The target is galactoside O-acetyltransferase from Pseudomonadota.

Target sequence: MSIGTGFTTGQYCRIEAANGKEGKKTLTIGSHVEINDACHIAALDSITIGNNVLIASQVYITDHDHGEITKEELLIHPNQRKLVYAPVVIEDDVWIGEKVAILKGVTVGKGSVIGAGAVVTKDVPPYSVAAGIPARILKTL

Starting minibinder sequence: RKYILVEIILKNEKGNEFLLRLTFFFDEDLPDESEEAKRIVRDGAEDLRNLMKMPVEVKVRVSGTMSQLMKDFMIELRNQ

Structure prediction before any mutation:
Amino acid sequence: MSIGTGFTTGQYCRIEAANGKEGKKTLTIGSHVEINDACHIAALDSITIGNNVLIASQVYITDHDHGEITKEELLIHPNQRKLVYAPVVIEDDVWIGEKVAILKGVTVGKGSVIGAGAVVTKDVPPYSVAAGIPARILKTL
Amino acid sequence: RKYILVEIILKNEKGNEFLLRLTFFFDEDLPDESEEAKRIVRDGAEDLRNLMKMPVEVKVRVSGTMSQLMKDFMIELRNQ
Repeated sequence: MSIGTGFTTGQYCRIEAANGKEGKKTLTIGSHVEINDACHIAALDSITIGNNVLIASQVYITDHDHGEITKEELLIHPNQRKLVYAPVVIEDDVWIGEKVAILKGVTVGKGSVIGAGAVVTKDVPPYSVAAGIPARILKTL
Repeated sequence: RKYILVEIILKNEKGNEFLLRLTFFFDEDLPDESEEAKRIVRDGAEDLRNLMKMPVEVKVRVSGTMSQLMKDFMIELRNQ
């Protein structure tokens, strides 16, 4: 994991990373990133956060889930189920609202704003506003 | 599965505490004395040393299934 200059957090944040394949870092955070209270970032494959990013309280960012939900997988205790990974990228100058979830494989484009409570399951273009569950693009700035 | 779990409670300059959790996975067939296992430990400890220069206070807990590599990790973590 690597973190640039000017990184700040609120209280009770949980930042998790694993060793990457071939020495790659699973979590990279740029400069001047502010993360508010009780955020959870869980990197098992690849999460990249750029520069000048503001993350409000209670945000969840993950690059993995249990993916395939089959009848066979339901017979296994959830902690034993296989994980599916896809990279997450939060580009420069992004603002993420309170209680947002950024799910695996999502790129949030430069300068975009994510409305509070959104569940982002698909890419957000640069300079855009997205909100809702699942998040939809409300406008381009 | 073979792993080292490092849990670090950091207190930043604003007095806010946060948890940093690093997990180092090792292939089941990778010998503890192998160069790959040693490299994973060394690189992980170096990354953490660089991160620990940022906070005011640090509390470190290491756990896992790799007793000698966990000791090696703590040694590398204290190196300059």

All structures here are predicted, and every binding outcome is computed from them rather than measured.

The first candidate changes binder Gly15 to Leu and Phe18 to Trp, both in the second strand. The glycine backbone hydrogen-bonds to target Gln11, while Phe18 rests against target Thr9, Cys13 and Ile15. The pair underperforms badly in silico, and the binder cannot be placed reliably. Either larger side chain might crowd its surroundings, but their effects cannot be separated.

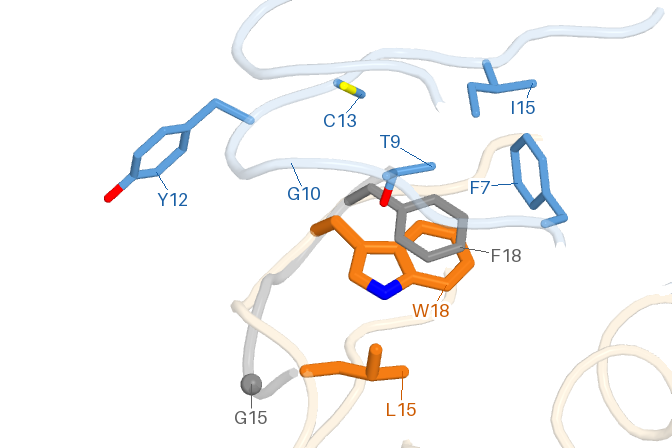
Gly15 to Leu and Phe18 to Trp, with old side chains in gray, new ones in orange, and target residues including Thr9, Cys13 and Ile15 in blue. Each close-up shows one of several predicted models, with close polar atoms joined by dashes; only those that persist from model to model count as bonds in the text.

Again from the starting design, binder Glu17 to Arg alters a residue whose backbone hydrogen-bonds to target Gln11 and Tyr12. The predicted effect is neutral, so Glu17 stays. Arginine makes the same bonds, and the charge reversal probably matters little because they involve only its main chain.

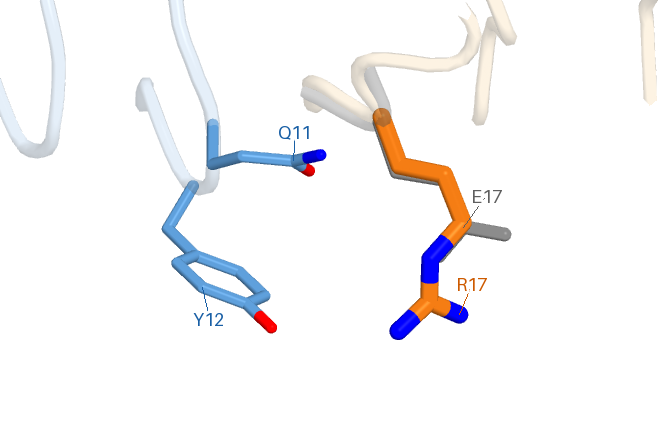
Glu17 to Arg, beside target Gln11 and Tyr12.

In the binder's first strand, Asn12 to Asp replaces an amide that hydrogen-bonds to the backbone and side chain of target Thr9. This candidate comes out behind in the prediction, with no dependable bound arrangement. A likely reason is that aspartate's charged side chain accepts hydrogen bonds but cannot donate them.

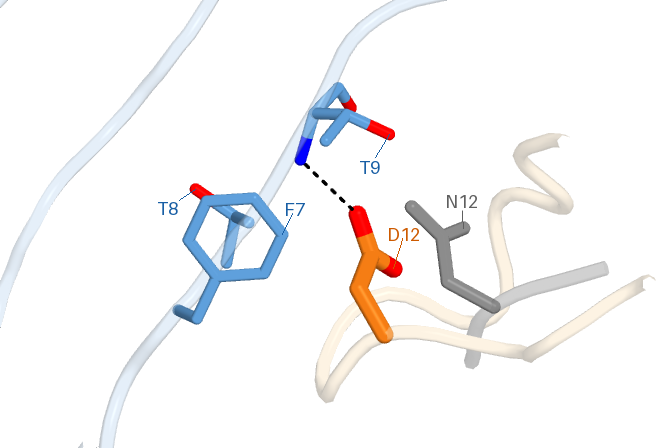
Asn12 to Asp, with target Phe7, Thr8 and Thr9.

Arg39 to Thr shortens a residue in the binder's first helix that only grazes target Gly23. The prediction is essentially unchanged, and Arg39 is retained. Threonine makes no consistent contact, suggesting that the original one contributes little.

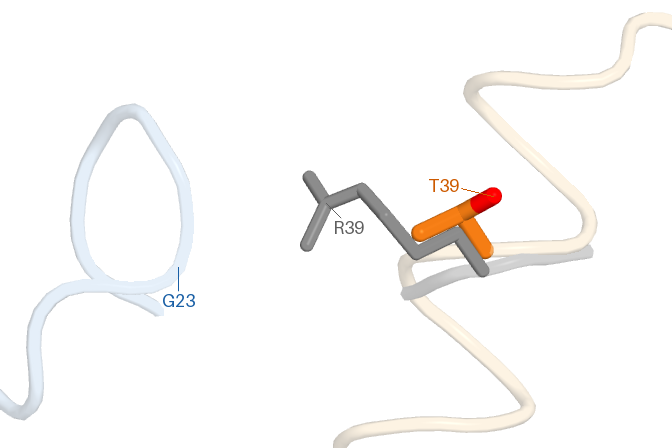
Arg39 to Thr, near target Gly23.

The next candidate combines binder Leu51 to Ile with Val58 to Ala. Leu51, in the first helix, lies against target Met1 and Ile3, while Val58, in the third strand, has no regular target partner. Together the substitutions outperform the start in silico, and both are carried forward. Ile51 touches Met1, Ala58 stays out of contact, and binder Arg39 now meets target Glu22, while binder Gly15 loses its bond to Gln11. These contacts do not explain the gain, and neither substitution can be credited alone.

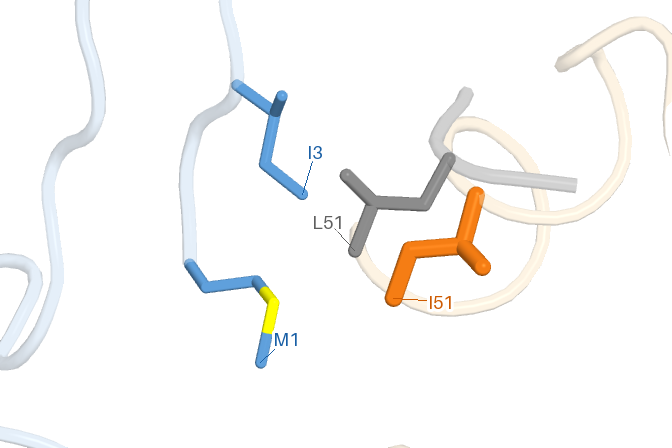
Leu51 to Ile, with target Met1 and Ile3.

Binder Phe25 to Ser removes a second-strand ring that leans on target Ala18, at a position whose backbone bonds to target Asn19. Against the best design so far, the predicted effect is negative. Serine keeps the backbone bond but loses Ala18. That nonpolar contact apparently outweighs a new one between binder Ile40 and Asn19.

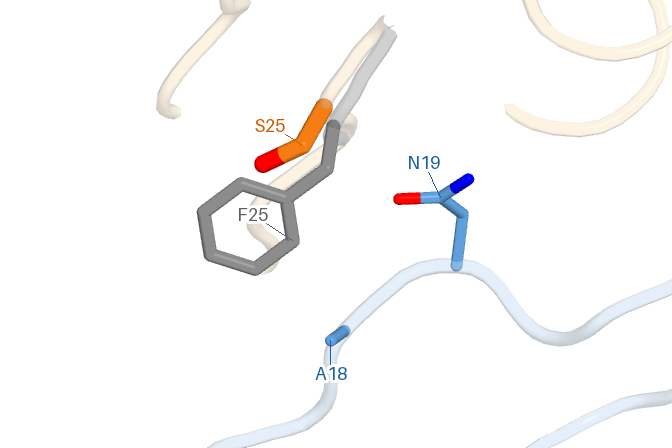
Phe25 to Ser, beside target Ala18 and Asn19.

Gly15 to Gln adds a side chain where the binder now just brushes target Gln11. The candidate underperforms in silico. Glutamine's contact is equally faint, and among shifts elsewhere, binder Asp47 loses its hydrogen bond to target Met1. Position 15 follows a loop, so the chain may need backbone angles that glycine adopts most easily.

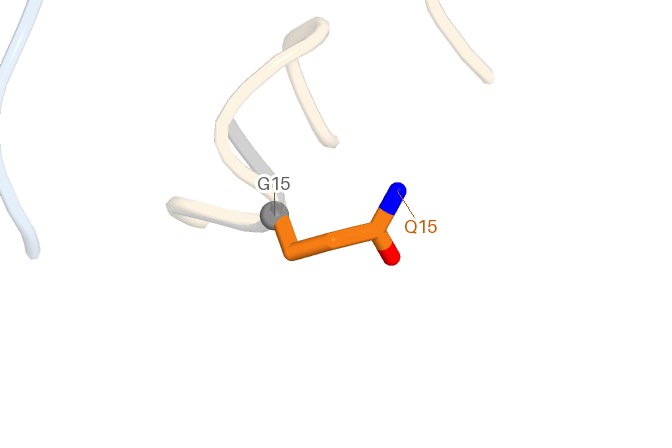
Gly15 to Gln, with no target residue close enough to show.

In that loop, binder Lys14 to Arg exchanges positive side chains at a site in marginal contact with target Thr8. It comes out level in the prediction, and Lys14 stays. Arginine settles against Thr8 and forms a salt bridge with target Glu34. The cost of ordering a flexible side chain and stripping away its water may cancel the benefit.

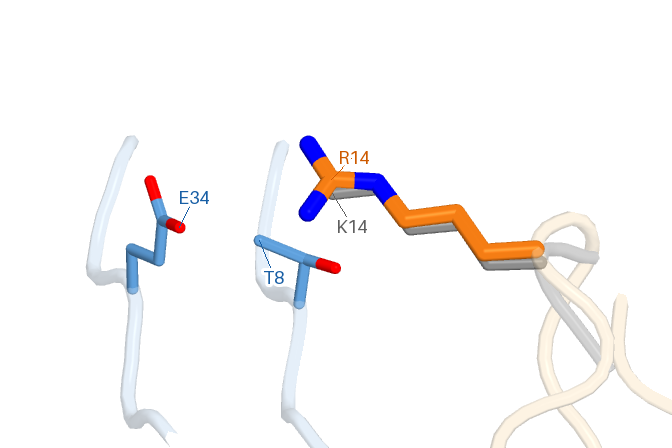
Lys14 to Arg, with target Thr8 and Glu34.

Binder Asp47 to Phe replaces a first-helix carboxylate that hydrogen-bonds to the backbone of target Met1 and forms a salt bridge with target Lys25. The predicted effect is negative. The ring touches Met1, but the polar interactions vanish, and binder Leu22 and Ile51 lose contact with Met1. Nonpolar bulk seems a poor exchange for a well-placed charge.

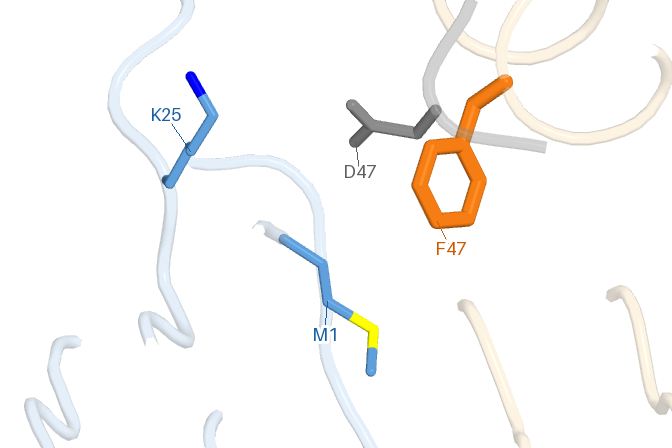
Asp47 to Phe, with target Met1 and Lys25.

Asn12 to Thr puts a shorter, branched residue where the binder hydrogen-bonds to target Thr9. This candidate falls behind in the prediction. Threonine still touches Thr9 but no longer bonds to it. Together with the aspartate result, this suggests that the site needs a hydrogen-bond donor with asparagine's reach.

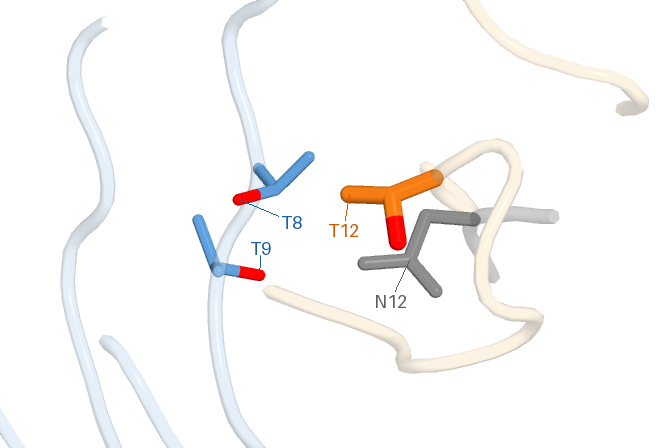
Asn12 to Thr, beside target Thr8 and Thr9.

Binder Asp47 to Arg reverses the charge of the residue that engages target Met1 and Lys25. In silico, it underperforms the best design so far. Arginine gives up those partners and bonds to the backbone of target Gly23 instead. As with phenylalanine, losing the carboxylate beside a positive lysine is the probable cost.

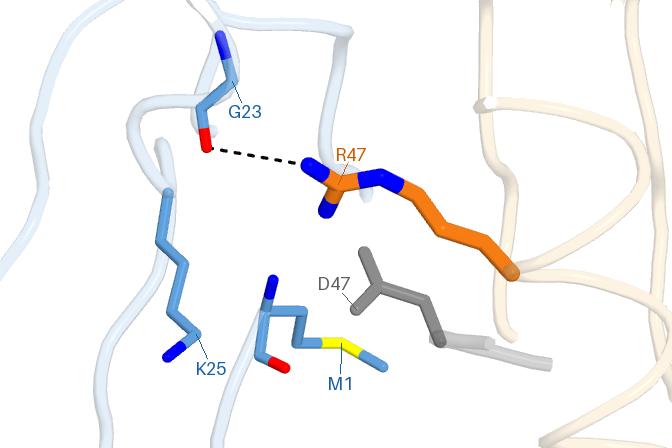
Asp47 to Arg, with target Met1, Gly23 and Lys25.

On the binder's second strand, Phe24 to Leu trims a side chain that presses against target Asn19. The candidate comes out ahead in the prediction and becomes the best design so far. Leucine only skims Asn19, but binder Leu22, Ile40 and Asp47 gain packing with target Ala17, Asn19 and Met1, respectively. Meanwhile, Leu22 leaves Met1, and binder Asn12 bonds only to the backbone of target Thr9. The smaller residue may let the strand and helix settle more comfortably.

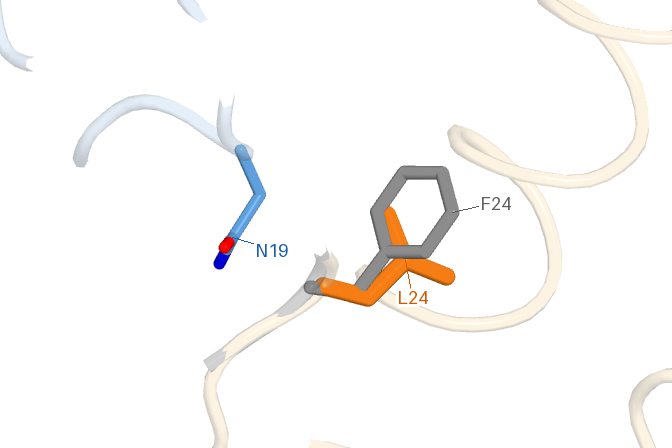
Phe24 to Leu, beside target Asn19.

Binder Gly15 to Asn and Ile40 to Asn come together. Gly15 lies at the fringe of target Gln11, and Ile40, in the first helix, rests on target Asn19. Their combined predicted effect is negative. Asn15 gains nothing at Gln11, and Asn40 scarcely reaches Asn19. Lost glycine flexibility, lost isoleucine packing or both could be responsible.

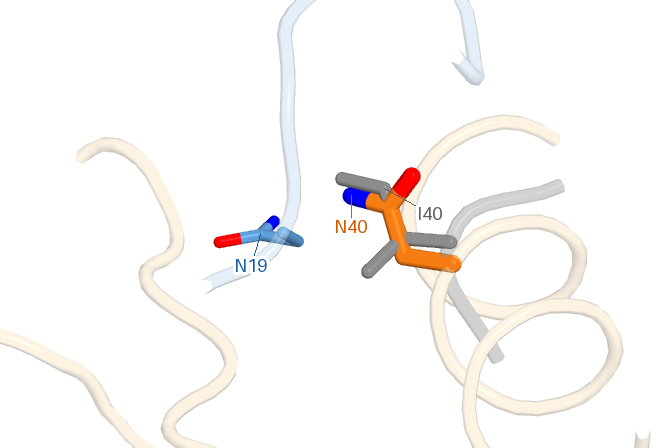
Ile40 to Asn, near target Asn19.

Pro55 to Phe changes a binder loop residue that has no persistent contact with the target. This candidate outperforms the best design so far by a wide margin in silico, and the substitution is kept. The new ring lies against target Phe7, while binder Phe18, Leu24 and Leu48 gain contacts with target Ile15, Asn19 and Met1, respectively. Binder Arg39 and Ile40 lose theirs. Covering Phe7 plausibly extends the hydrophobic interface, and removing proline may also free the loop to approach it.

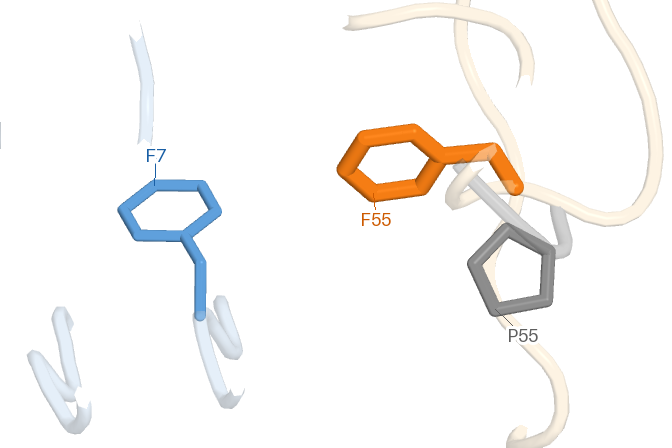
Pro55 to Phe, with target Phe7.

Another candidate pairs binder Leu24 to Pro with Asp47 to Glu. Leu24 contacts target Asn19, and Asp47 holds target Met1 and Lys25. The pair comes out far behind in the prediction, and no reliable complex emerges. Proline may distort the strand, or glutamate's extra length may misplace the charge, but neither change is tested alone.

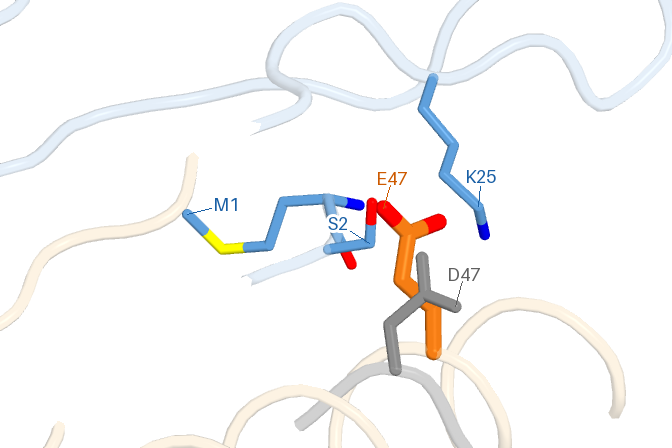
Asp47 to Glu, laid onto the earlier design's pose, with target Met1, Ser2 and Lys25.

In the binder's first helix, Leu48 to Tyr enlarges a side chain that nestles against target Met1. The predicted effect is strongly negative. Tyrosine makes no lasting target contact. Its rigid ring and polar hydroxyl probably fit poorly in a space suited to leucine.

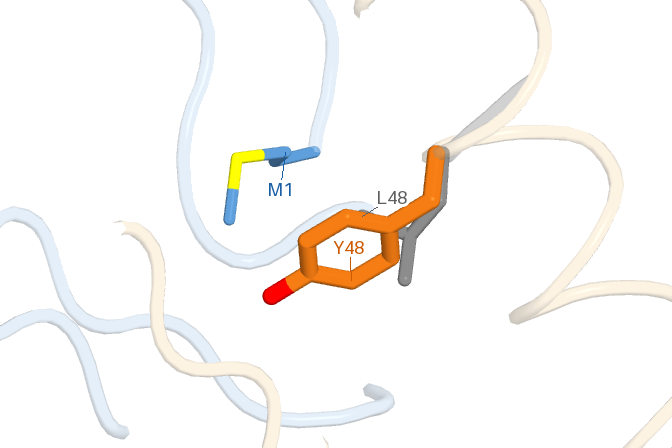
Leu48 to Tyr, near target Met1.

Binder Phe25 to Pro alters the residue that covers target Ala18 and bonds through its backbone to target Asn19. It underperforms severely in silico, leaving the binder's position uncertain. Like serine, proline removes the aromatic ring, but it also lacks a backbone NH and constrains the strand, which may explain the larger penalty.

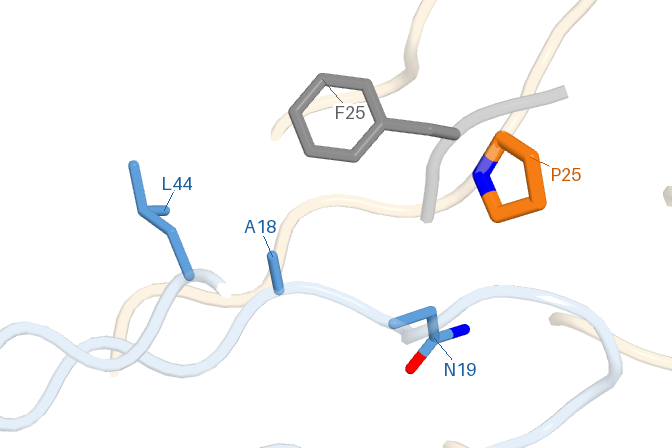
Phe25 to Pro, with target Ala18, Asn19 and Leu44.

Gly15 to Tyr places a large ring where the binder makes only glancing contact with target Gln11. The candidate lands far behind in the prediction, without a trustworthy placement on the target. Every candidate that replaces this glycine loses ground, consistent with a backbone shape that tolerates side chains poorly.

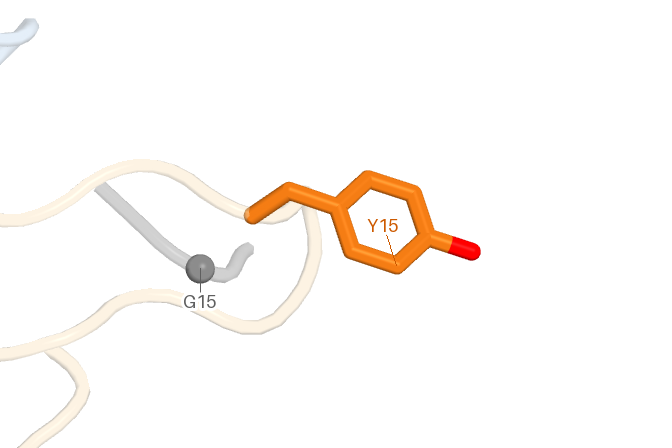
Gly15 to Tyr, laid onto the earlier design's pose, with no target residue near enough to draw.

The best design overall carries Phe24 to Leu, Leu51 to Ile, Pro55 to Phe and Val58 to Ala. It far outperforms the start in silico, and its interface is predicted with confidence.

Final sequence: RKYILVEIILKNEKGNEFLLRLTLFFDEDLPDESEEAKRIVRDGAEDLRNIMKMFVEAKVRVSGTMSQLMKDFMIELRNQ

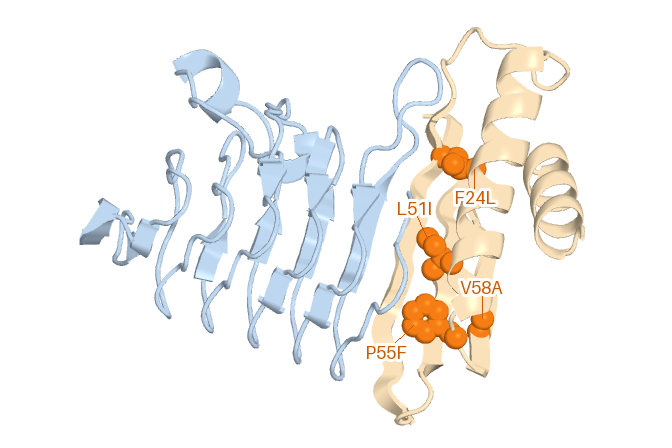
The whole final complex, with the target in pale blue, the binder in pale orange, and side chains that differ from the start as orange spheres.

For this target, the predictions favor a binder strand that pairs with the target's backbone from Tyr12 to Asn19, through binder positions 17, 19, 21 and 23. Along it, binder Arg21 forms a salt bridge with target Glu16. At one end, the binder does best with asparagine at 12, bonding to target Thr9, and glycine at 15. At the other, it does best with leucine at 24 and phenylalanine at 25, over target Ala18.

The predictions also favor nonpolar cover for the target's N-terminal segment: binder Leu20, Leu22, Leu48 and Ile51 around Met1, Ile51 and Met54 against Ile3, and aromatic rings at 18 and 55 against Phe7. Aspartate at binder position 47 links the target's Met1 backbone and Lys25. The changes they disfavor in the binder are proline in the pairing strand, any tested replacement of Asn12 or Gly15, loss of the ring at 25, an aromatic or positive residue at 47, and tyrosine at 48.